# Editing a nanobody against an Aquirhabdus Hpt domain-containing protein

Target, an Hpt domain-containing protein from Aquirhabdus (possibly a single domain of it): MSISNNAQINELQSLLGKDGFQGFLSSYLNDSQSYMKTIQSAYEQNDNALGLTAVHSLKGEIANIGATELGTLCQKLEIEFKAGQLKNSDVIIQAIQDELQKVNSSLRELL

Starting nanobody, numbered sequentially along the chain: QVQLQESGGGLVQAGGSLRLSCAASGNILSNKPVGWYRQAPGKEREFVAAILRGDITYYADSVKGRFTISRDNAKNTVYLQMNSLKPEDTAVYYCASGGRKYWGQGTQVTVSS

All structures and binding outcomes described here are computed predictions, not measurements.

## 1. Ala50Ser

Ala50Ser lowers the predicted affinity relative to the starting design, which serves as the reference. The binder's Ala50, in CDR2, lies at the edge of contact with the target's Leu15 and Leu16, and serine sits much the same way. The contacts therefore do not explain the loss, though a hydroxyl group may be poorly accommodated beside leucines, whose side chains cannot form hydrogen bonds. The edit is dropped.

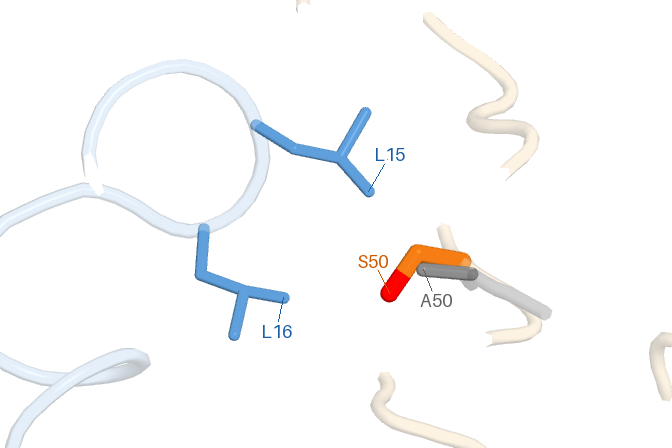
Ala50Ser beside the target's Leu15 and Leu16, with the old side chain in gray, the new one in orange and target residues in blue. These views use one predicted model apiece and draw its polar contacts as dashes; the text goes by what most predictions agree on, which may be fewer bonds.

## 2. Gly35Ser/Leu52Ile/Gly99Ala

Computed binding goes down sharply with Gly35Ser/Leu52Ile/Gly99Ala. In the reference, Gly35 of CDR1 grazes the target's Leu15, Leu52 of CDR2 nestles against the target's Leu12, Phe24 and Asn64, and the backbone of Gly99 in CDR3 hydrogen-bonds to the target's Ser14. The mutant cannot be placed on the target with confidence. Adding a side chain to either glycine could cause crowding, as could the branch that isoleucine carries close to its backbone, but the effects cannot be separated. None of the edits is kept.

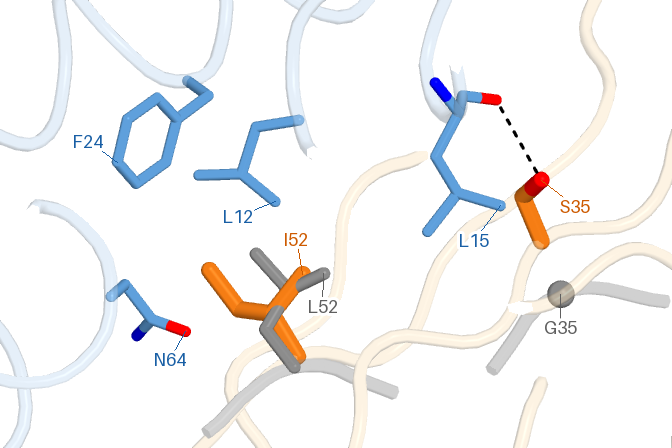
Leu52Ile and Gly35Ser with the target's Leu12, Leu15, Phe24 and Asn64.

## 3. Gly35Asn

With Gly35Asn alone, predicted affinity is far lower. The binder's glycine makes only glancing contact with the target's Leu15, yet replacing it leaves no reliable bound arrangement. A residue can matter for the room it leaves, and the likely reading is that asparagine fills space the leucine needs. Gly35 stays.

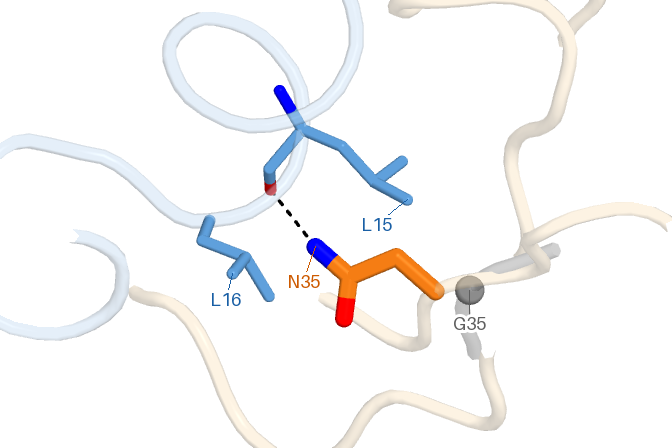
Gly35Asn near the target's Leu15 and Leu16.

## 4. Lys32Asn/Pro33Ala/Ile56Gly

Lys32Asn/Pro33Ala/Ile56Gly brings a large fall in computed binding. Position 32 of CDR1 has no stable contact with the target as either lysine or asparagine. Its neighbor Pro33 rests against the target's Glu11 and Leu12, whereas alanine only brushes those residues and Leu15. In CDR2, Ile56 lies against the target's Glu61, a contact that glycine gives up. The smaller residues plausibly cost both packing and loop rigidity, although no single edit can be blamed. The reference is unchanged.

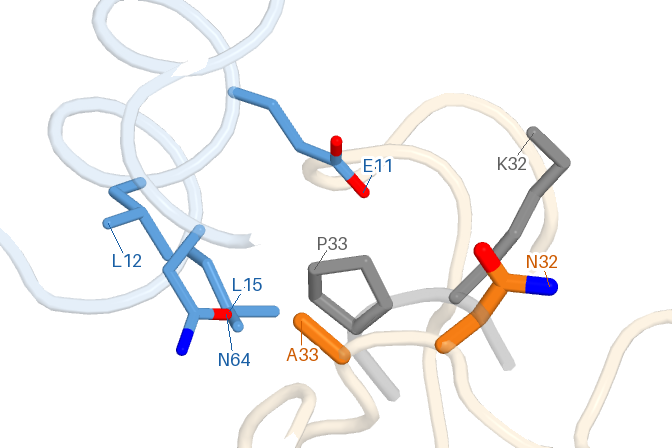
Pro33Ala and Lys32Asn with the target's Glu11, Leu12, Leu15 and Asn64.

## 5. Leu52Ser/Arg53Gln/Ile56Phe

Predicted affinity is much lower for Leu52Ser/Arg53Gln/Ile56Phe, a mutant confined to CDR2. The reference's Arg53 forms a salt bridge with the target's Glu11, leans on Ala63 and Asn64, and hydrogen-bonds to Asn64 through its own backbone. The edits remove that charge, shrink the leucine that meets the target's Leu12 and Phe24, and enlarge the residue beside its Glu61. No dependable complex emerges. Losing the hydrophobic leucine is one plausible cause among several, and all three edits are discarded.

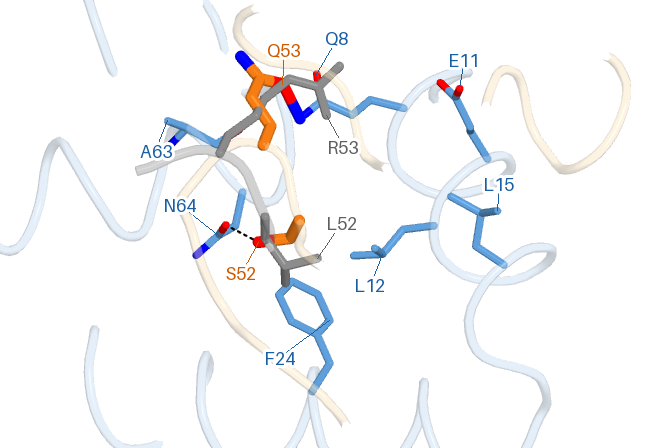
Arg53Gln and Leu52Ser with target residues including Glu11, Leu12, Phe24, Ala63 and Asn64.

## 6. Ala96Phe

Ala96Phe makes computed binding go down. The alanine, at the base of CDR3, scarcely reaches the target's Leu15. Phenylalanine presses against that leucine, and the binder's Ala50 now does so too. However, the binder's Gly99 and Arg100 both lose their hydrogen bonds to the target's Ser14. The ring appears to gain hydrophobic contact at the price of shifting CDR3 away from its polar partner, so Ala96 is retained.

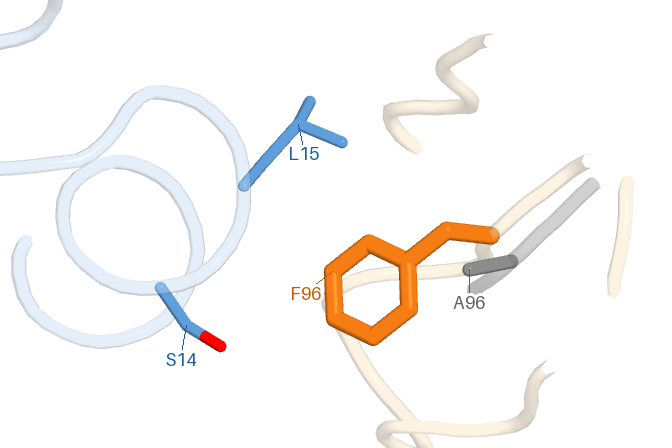
Ala96Phe next to the target's Ser14 and Leu15.

## 7. Arg100Lys

Arg100Lys leaves the predicted affinity about the same. The CDR3 arginine hydrogen-bonds to the target's backbone at Ser14 and Leu15. Lysine keeps the bond to Ser14 and lies against that residue, but no longer bonds to Leu15. Both side chains are long, positively charged hydrogen-bond donors, which probably explains why one can stand in for the other. With nothing gained, the reference keeps arginine.

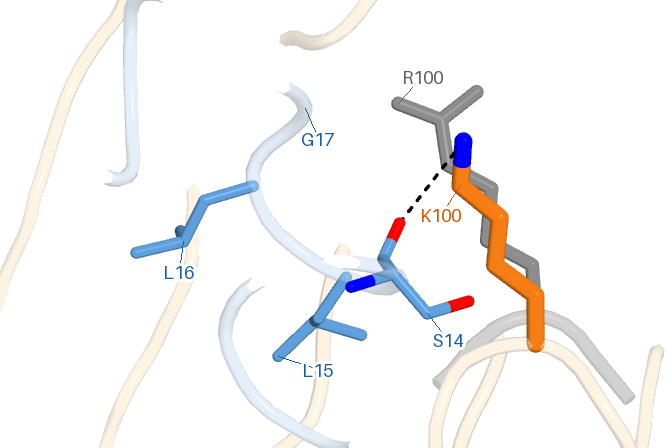
Arg100Lys beside the target's Ser14, Leu15, Leu16 and Gly17.

## 8. Leu29Ser

Computed binding goes up with Leu29Ser. Neither leucine nor serine at this CDR1 position makes lasting contact with the target. The visible change is in CDR3, where the backbone hydrogen bond to the target's Ser14 passes from Gly99 to Arg100. The edit may act indirectly, through loop shape, but the contacts offer no clear explanation. This mutant becomes the reference.

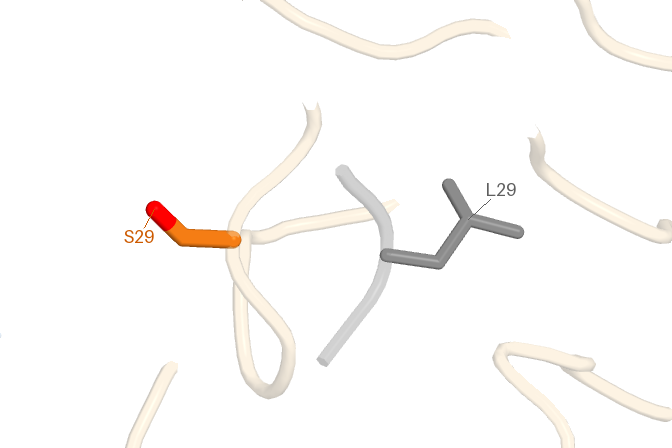
Leu29Ser, with the old binder laid onto the new pose and no target residue close enough to be drawn.

## 9. Tyr58Lys

Tyr58Lys gives a higher predicted affinity. This CDR2 tyrosine, which lay against the target's Gly20 in the starting design, rests on the target's Phe24 in the current reference. Lysine also rests on Phe24, presumably through the hydrocarbon part of its side chain, while the binder's Leu52 loses contact with the target's Asn64. An aromatic ring seems unnecessary at position 58, though these contacts do not account for the gain. The reference now carries Leu29Ser/Tyr58Lys.

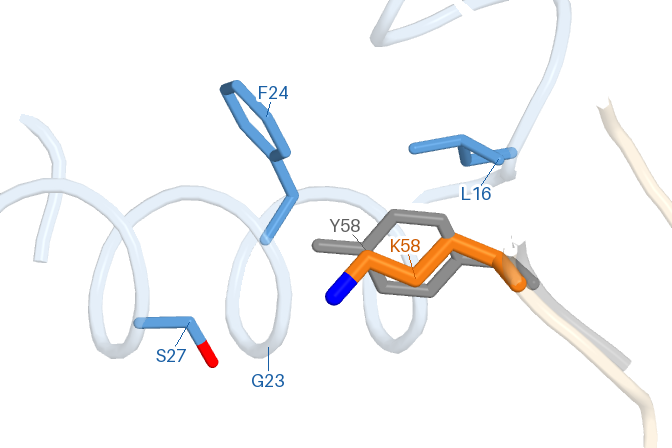
Tyr58Lys with the target's Leu16, Gly23, Phe24 and Ser27.

## 10. Arg100Pro

Predicted affinity is lower after Arg100Pro. The reference's arginine lies against the target's Ser14 and hydrogen-bonds to it through both side chain and backbone. Proline sits against Ser14 and Leu15, but it has neither a side-chain donor nor a backbone NH. The binder's Gly99 recovers its backbone bond to Ser14, apparently without making up the difference. Together with the tolerance of lysine, this suggests that position 100 needs a hydrogen-bond donor. The edit is not kept.

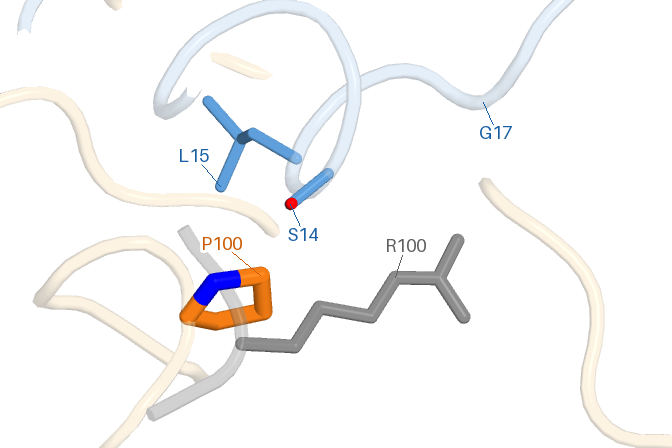
Arg100Pro beside the target's Ser14, Leu15 and Gly17.

## 11. Gly35Met

Gly35Met sends computed binding down steeply. Methionine is flexible and hydrophobic, chemically a reasonable partner for the target's Leu15, which the binder's glycine only skims. Yet this mutant, like the asparagine one, has no convincing placement on the target. Since polar and nonpolar replacements fare alike, size is the more probable obstacle. Glycine remains.

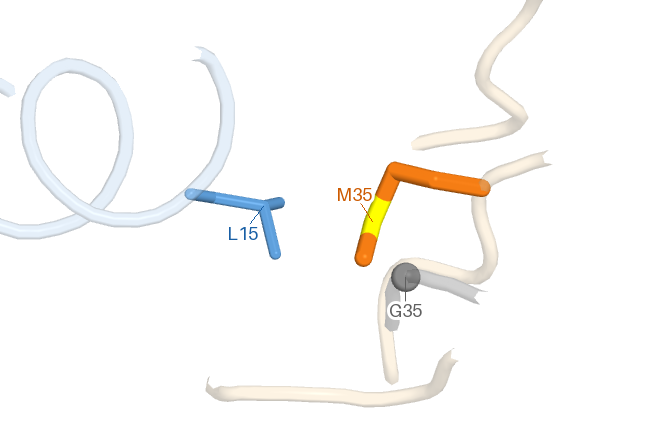
Gly35Met near the target's Leu15.

## 12. Arg53Tyr

Computed binding is essentially unchanged by Arg53Tyr. Tyrosine cannot form the arginine's salt bridge with the target's Glu11, but it preserves the packing against Ala63 and Asn64 and the backbone hydrogen bond to Asn64. Elsewhere, the binder's Leu52 regains the target's Asn64, and its Pro33 slips off Glu11. The salt bridge thus looks dispensable, at least when a broad ring covers the neighboring surface. The reference keeps Arg53.

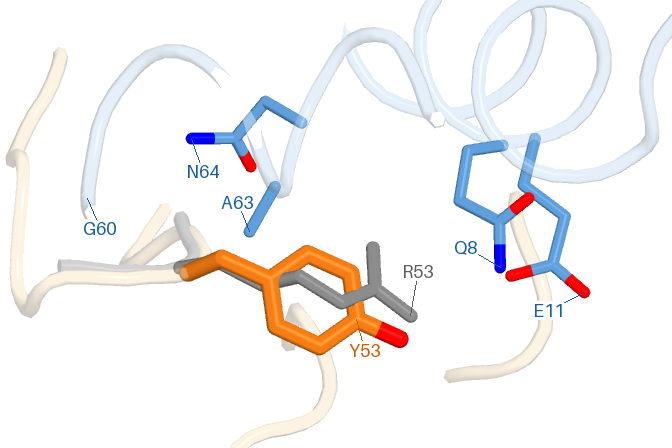
Arg53Tyr with the target's Gln8, Glu11, Gly60, Ala63 and Asn64.

## 13. Lys32Ala

Lys32Ala makes no appreciable difference to predicted affinity. In the current reference the CDR1 lysine just grazes the target's Glu11, and alanine has no persistent contact at all. Opposite charges that meet only loosely in water often contribute little, which may be the case here. The edit is not adopted.

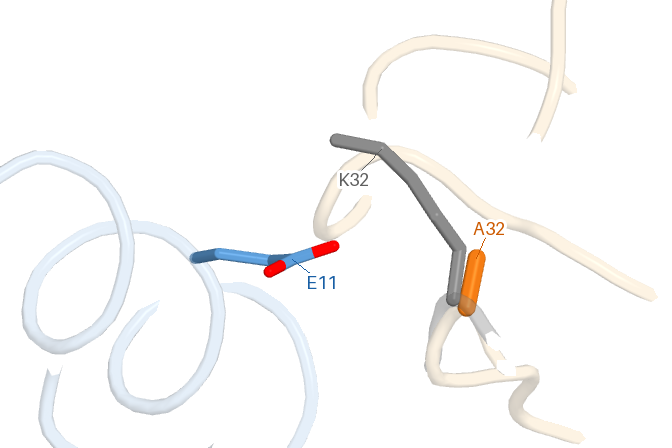
Lys32Ala near the target's Glu11.

## 14. Pro33Trp/Gly35Tyr/Leu52Lys

For Pro33Trp/Gly35Tyr/Leu52Lys, predicted affinity is far lower. Large rings replace the proline that meets the target's Glu11 and the glycine beside its Leu15, while a charged residue replaces the leucine lying against its Leu12 and Phe24. The mutant has no trustworthy bound arrangement. Earlier results at position 35 suggest that the tyrosine could be enough to cause this, so little can be concluded about the other edits. The reference stands.

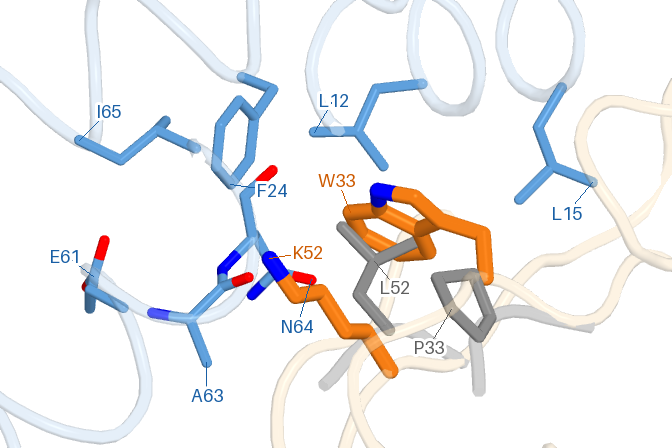
Leu52Lys and Pro33Trp, with the mutant laid onto the earlier design's pose and target residues including Leu12, Leu15, Phe24 and Asn64.

## 15. Lys32Phe/Arg53Asn/Arg100Asn

Computed binding goes down markedly with Lys32Phe/Arg53Asn/Arg100Asn. The binder's Phe32 makes no regular contact with the target. Asn53 loses the salt bridge to the target's Glu11, but keeps the contacts with Ala63 and Asn64 and adds a side-chain hydrogen bond to Asn64. Asn100 still bonds to the backbone of the target's Ser14, but lacks the arginine's packing and the bond made by its own backbone. The binder's Ala50 also settles against the target's Leu15, while Pro33 leaves Glu11.

Because the salt bridge was lost without penalty in Arg53Tyr, the shorter side chains at 53 and 100 are likelier suspects, although no edit is isolated. The mutant is set aside.

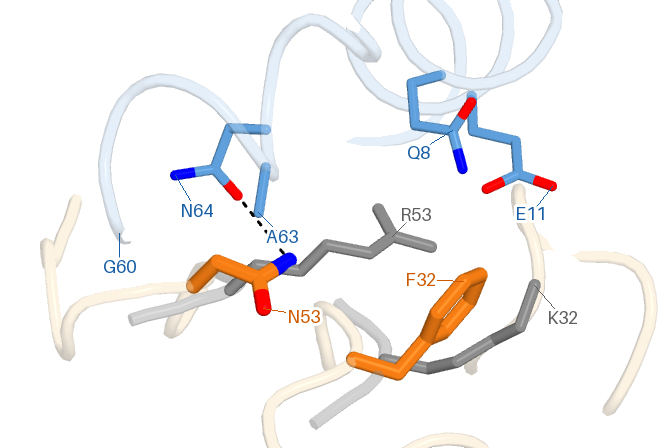
Arg53Asn and Lys32Phe with the target's Gln8, Glu11, Gly60, Ala63 and Asn64.

## 16. Lys32Ala/Arg53Tyr/Lys58Asp

Lys32Ala/Arg53Tyr/Lys58Asp raises the predicted affinity. As in the single mutants, Ala32 is out of contact, and Tyr53 holds the target's Ala63 and Asn64 without a salt bridge. Asp58 leaves the target's Phe24 and only brushes Leu16 and Gly20. Meanwhile the binder's Ile56 comes to rest on Phe24, its Ala50 closes against Leu15, and its Pro33 loses Glu11.

The first two edits were each neutral alone, which points to Lys58Asp or to the combination, but aspartate is never tested by itself. A short side chain at 58 may let its neighbors fit the hydrophobic surface more closely. All three edits enter the reference.

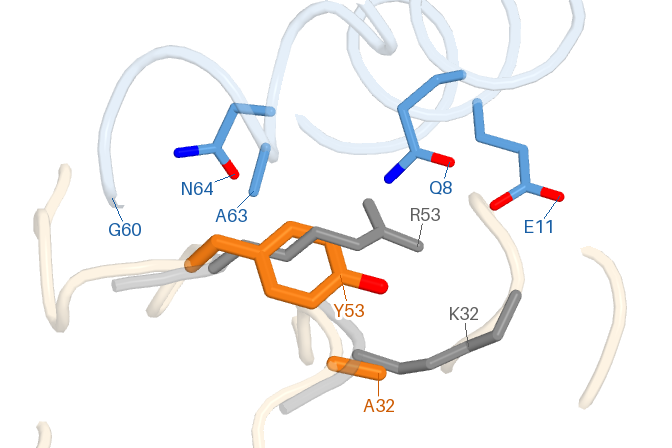
Arg53Tyr and Lys32Ala with the target's Gln8, Glu11, Gly60, Ala63 and Asn64.

## What the target wants from a binder

The best design overall carries Leu29Ser/Lys32Ala/Arg53Tyr/Tyr58Asp. Its interface is predicted with confidence, and its predicted affinity is far higher than that of the starting nanobody.

Its sequence is: QVQLQESGGGLVQAGGSLRLSCAASGNISSNAPVGWYRQAPGKEREFVAAILYGDITDYADSVKGRFTISRDNAKNTVYLQMNSLKPEDTAVYYCASGGRKYWGQGTQVTVSS

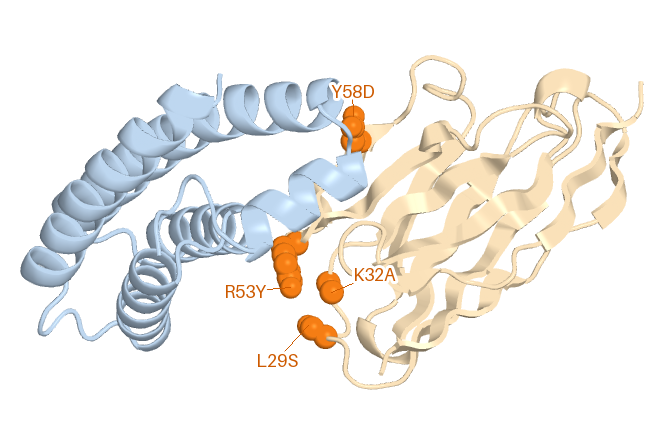
The whole final complex, with the target in pale blue, the binder in pale orange and the side chains that differ from the start as orange spheres.

The predictions favor nonpolar cover for the target's helical patch of Leu12, Leu15, Leu16 and Phe24. The binder's Leu52 is central, reaching Leu12, Leu16, Phe24 and Asn64. Around it, framework Phe47 meets Leu16, Ala50 meets Leu15, and Ile56 spans Phe24 and Glu61. Leu52 and Ile56 were changed only in combinations and Phe47 not at all, so the case for them rests mainly on their contacts.

Hydrogen bonds frame this patch. The binder's framework Tyr37, also never edited, bonds to the backbone of the target's Leu15. Binder position 100 favors a long donor, arginine or lysine, directed at the backbone of the target's Ser14. Position 53 accepts a large side chain, arginine or tyrosine, against the target's Ala63 and Asn64, with its backbone bonded to Asn64. A salt bridge to Glu11 appears optional. Away from these contacts, the predictions favor serine over leucine at binder position 29, tolerate alanine at 32, and need no aromatic ring at 58.

Above all, the predictions favor leaving room for the target's Leu15 by keeping glycine at binder position 35. The other changes to avoid are a hydroxyl at 50, a bulky ring at 96 and proline at 100.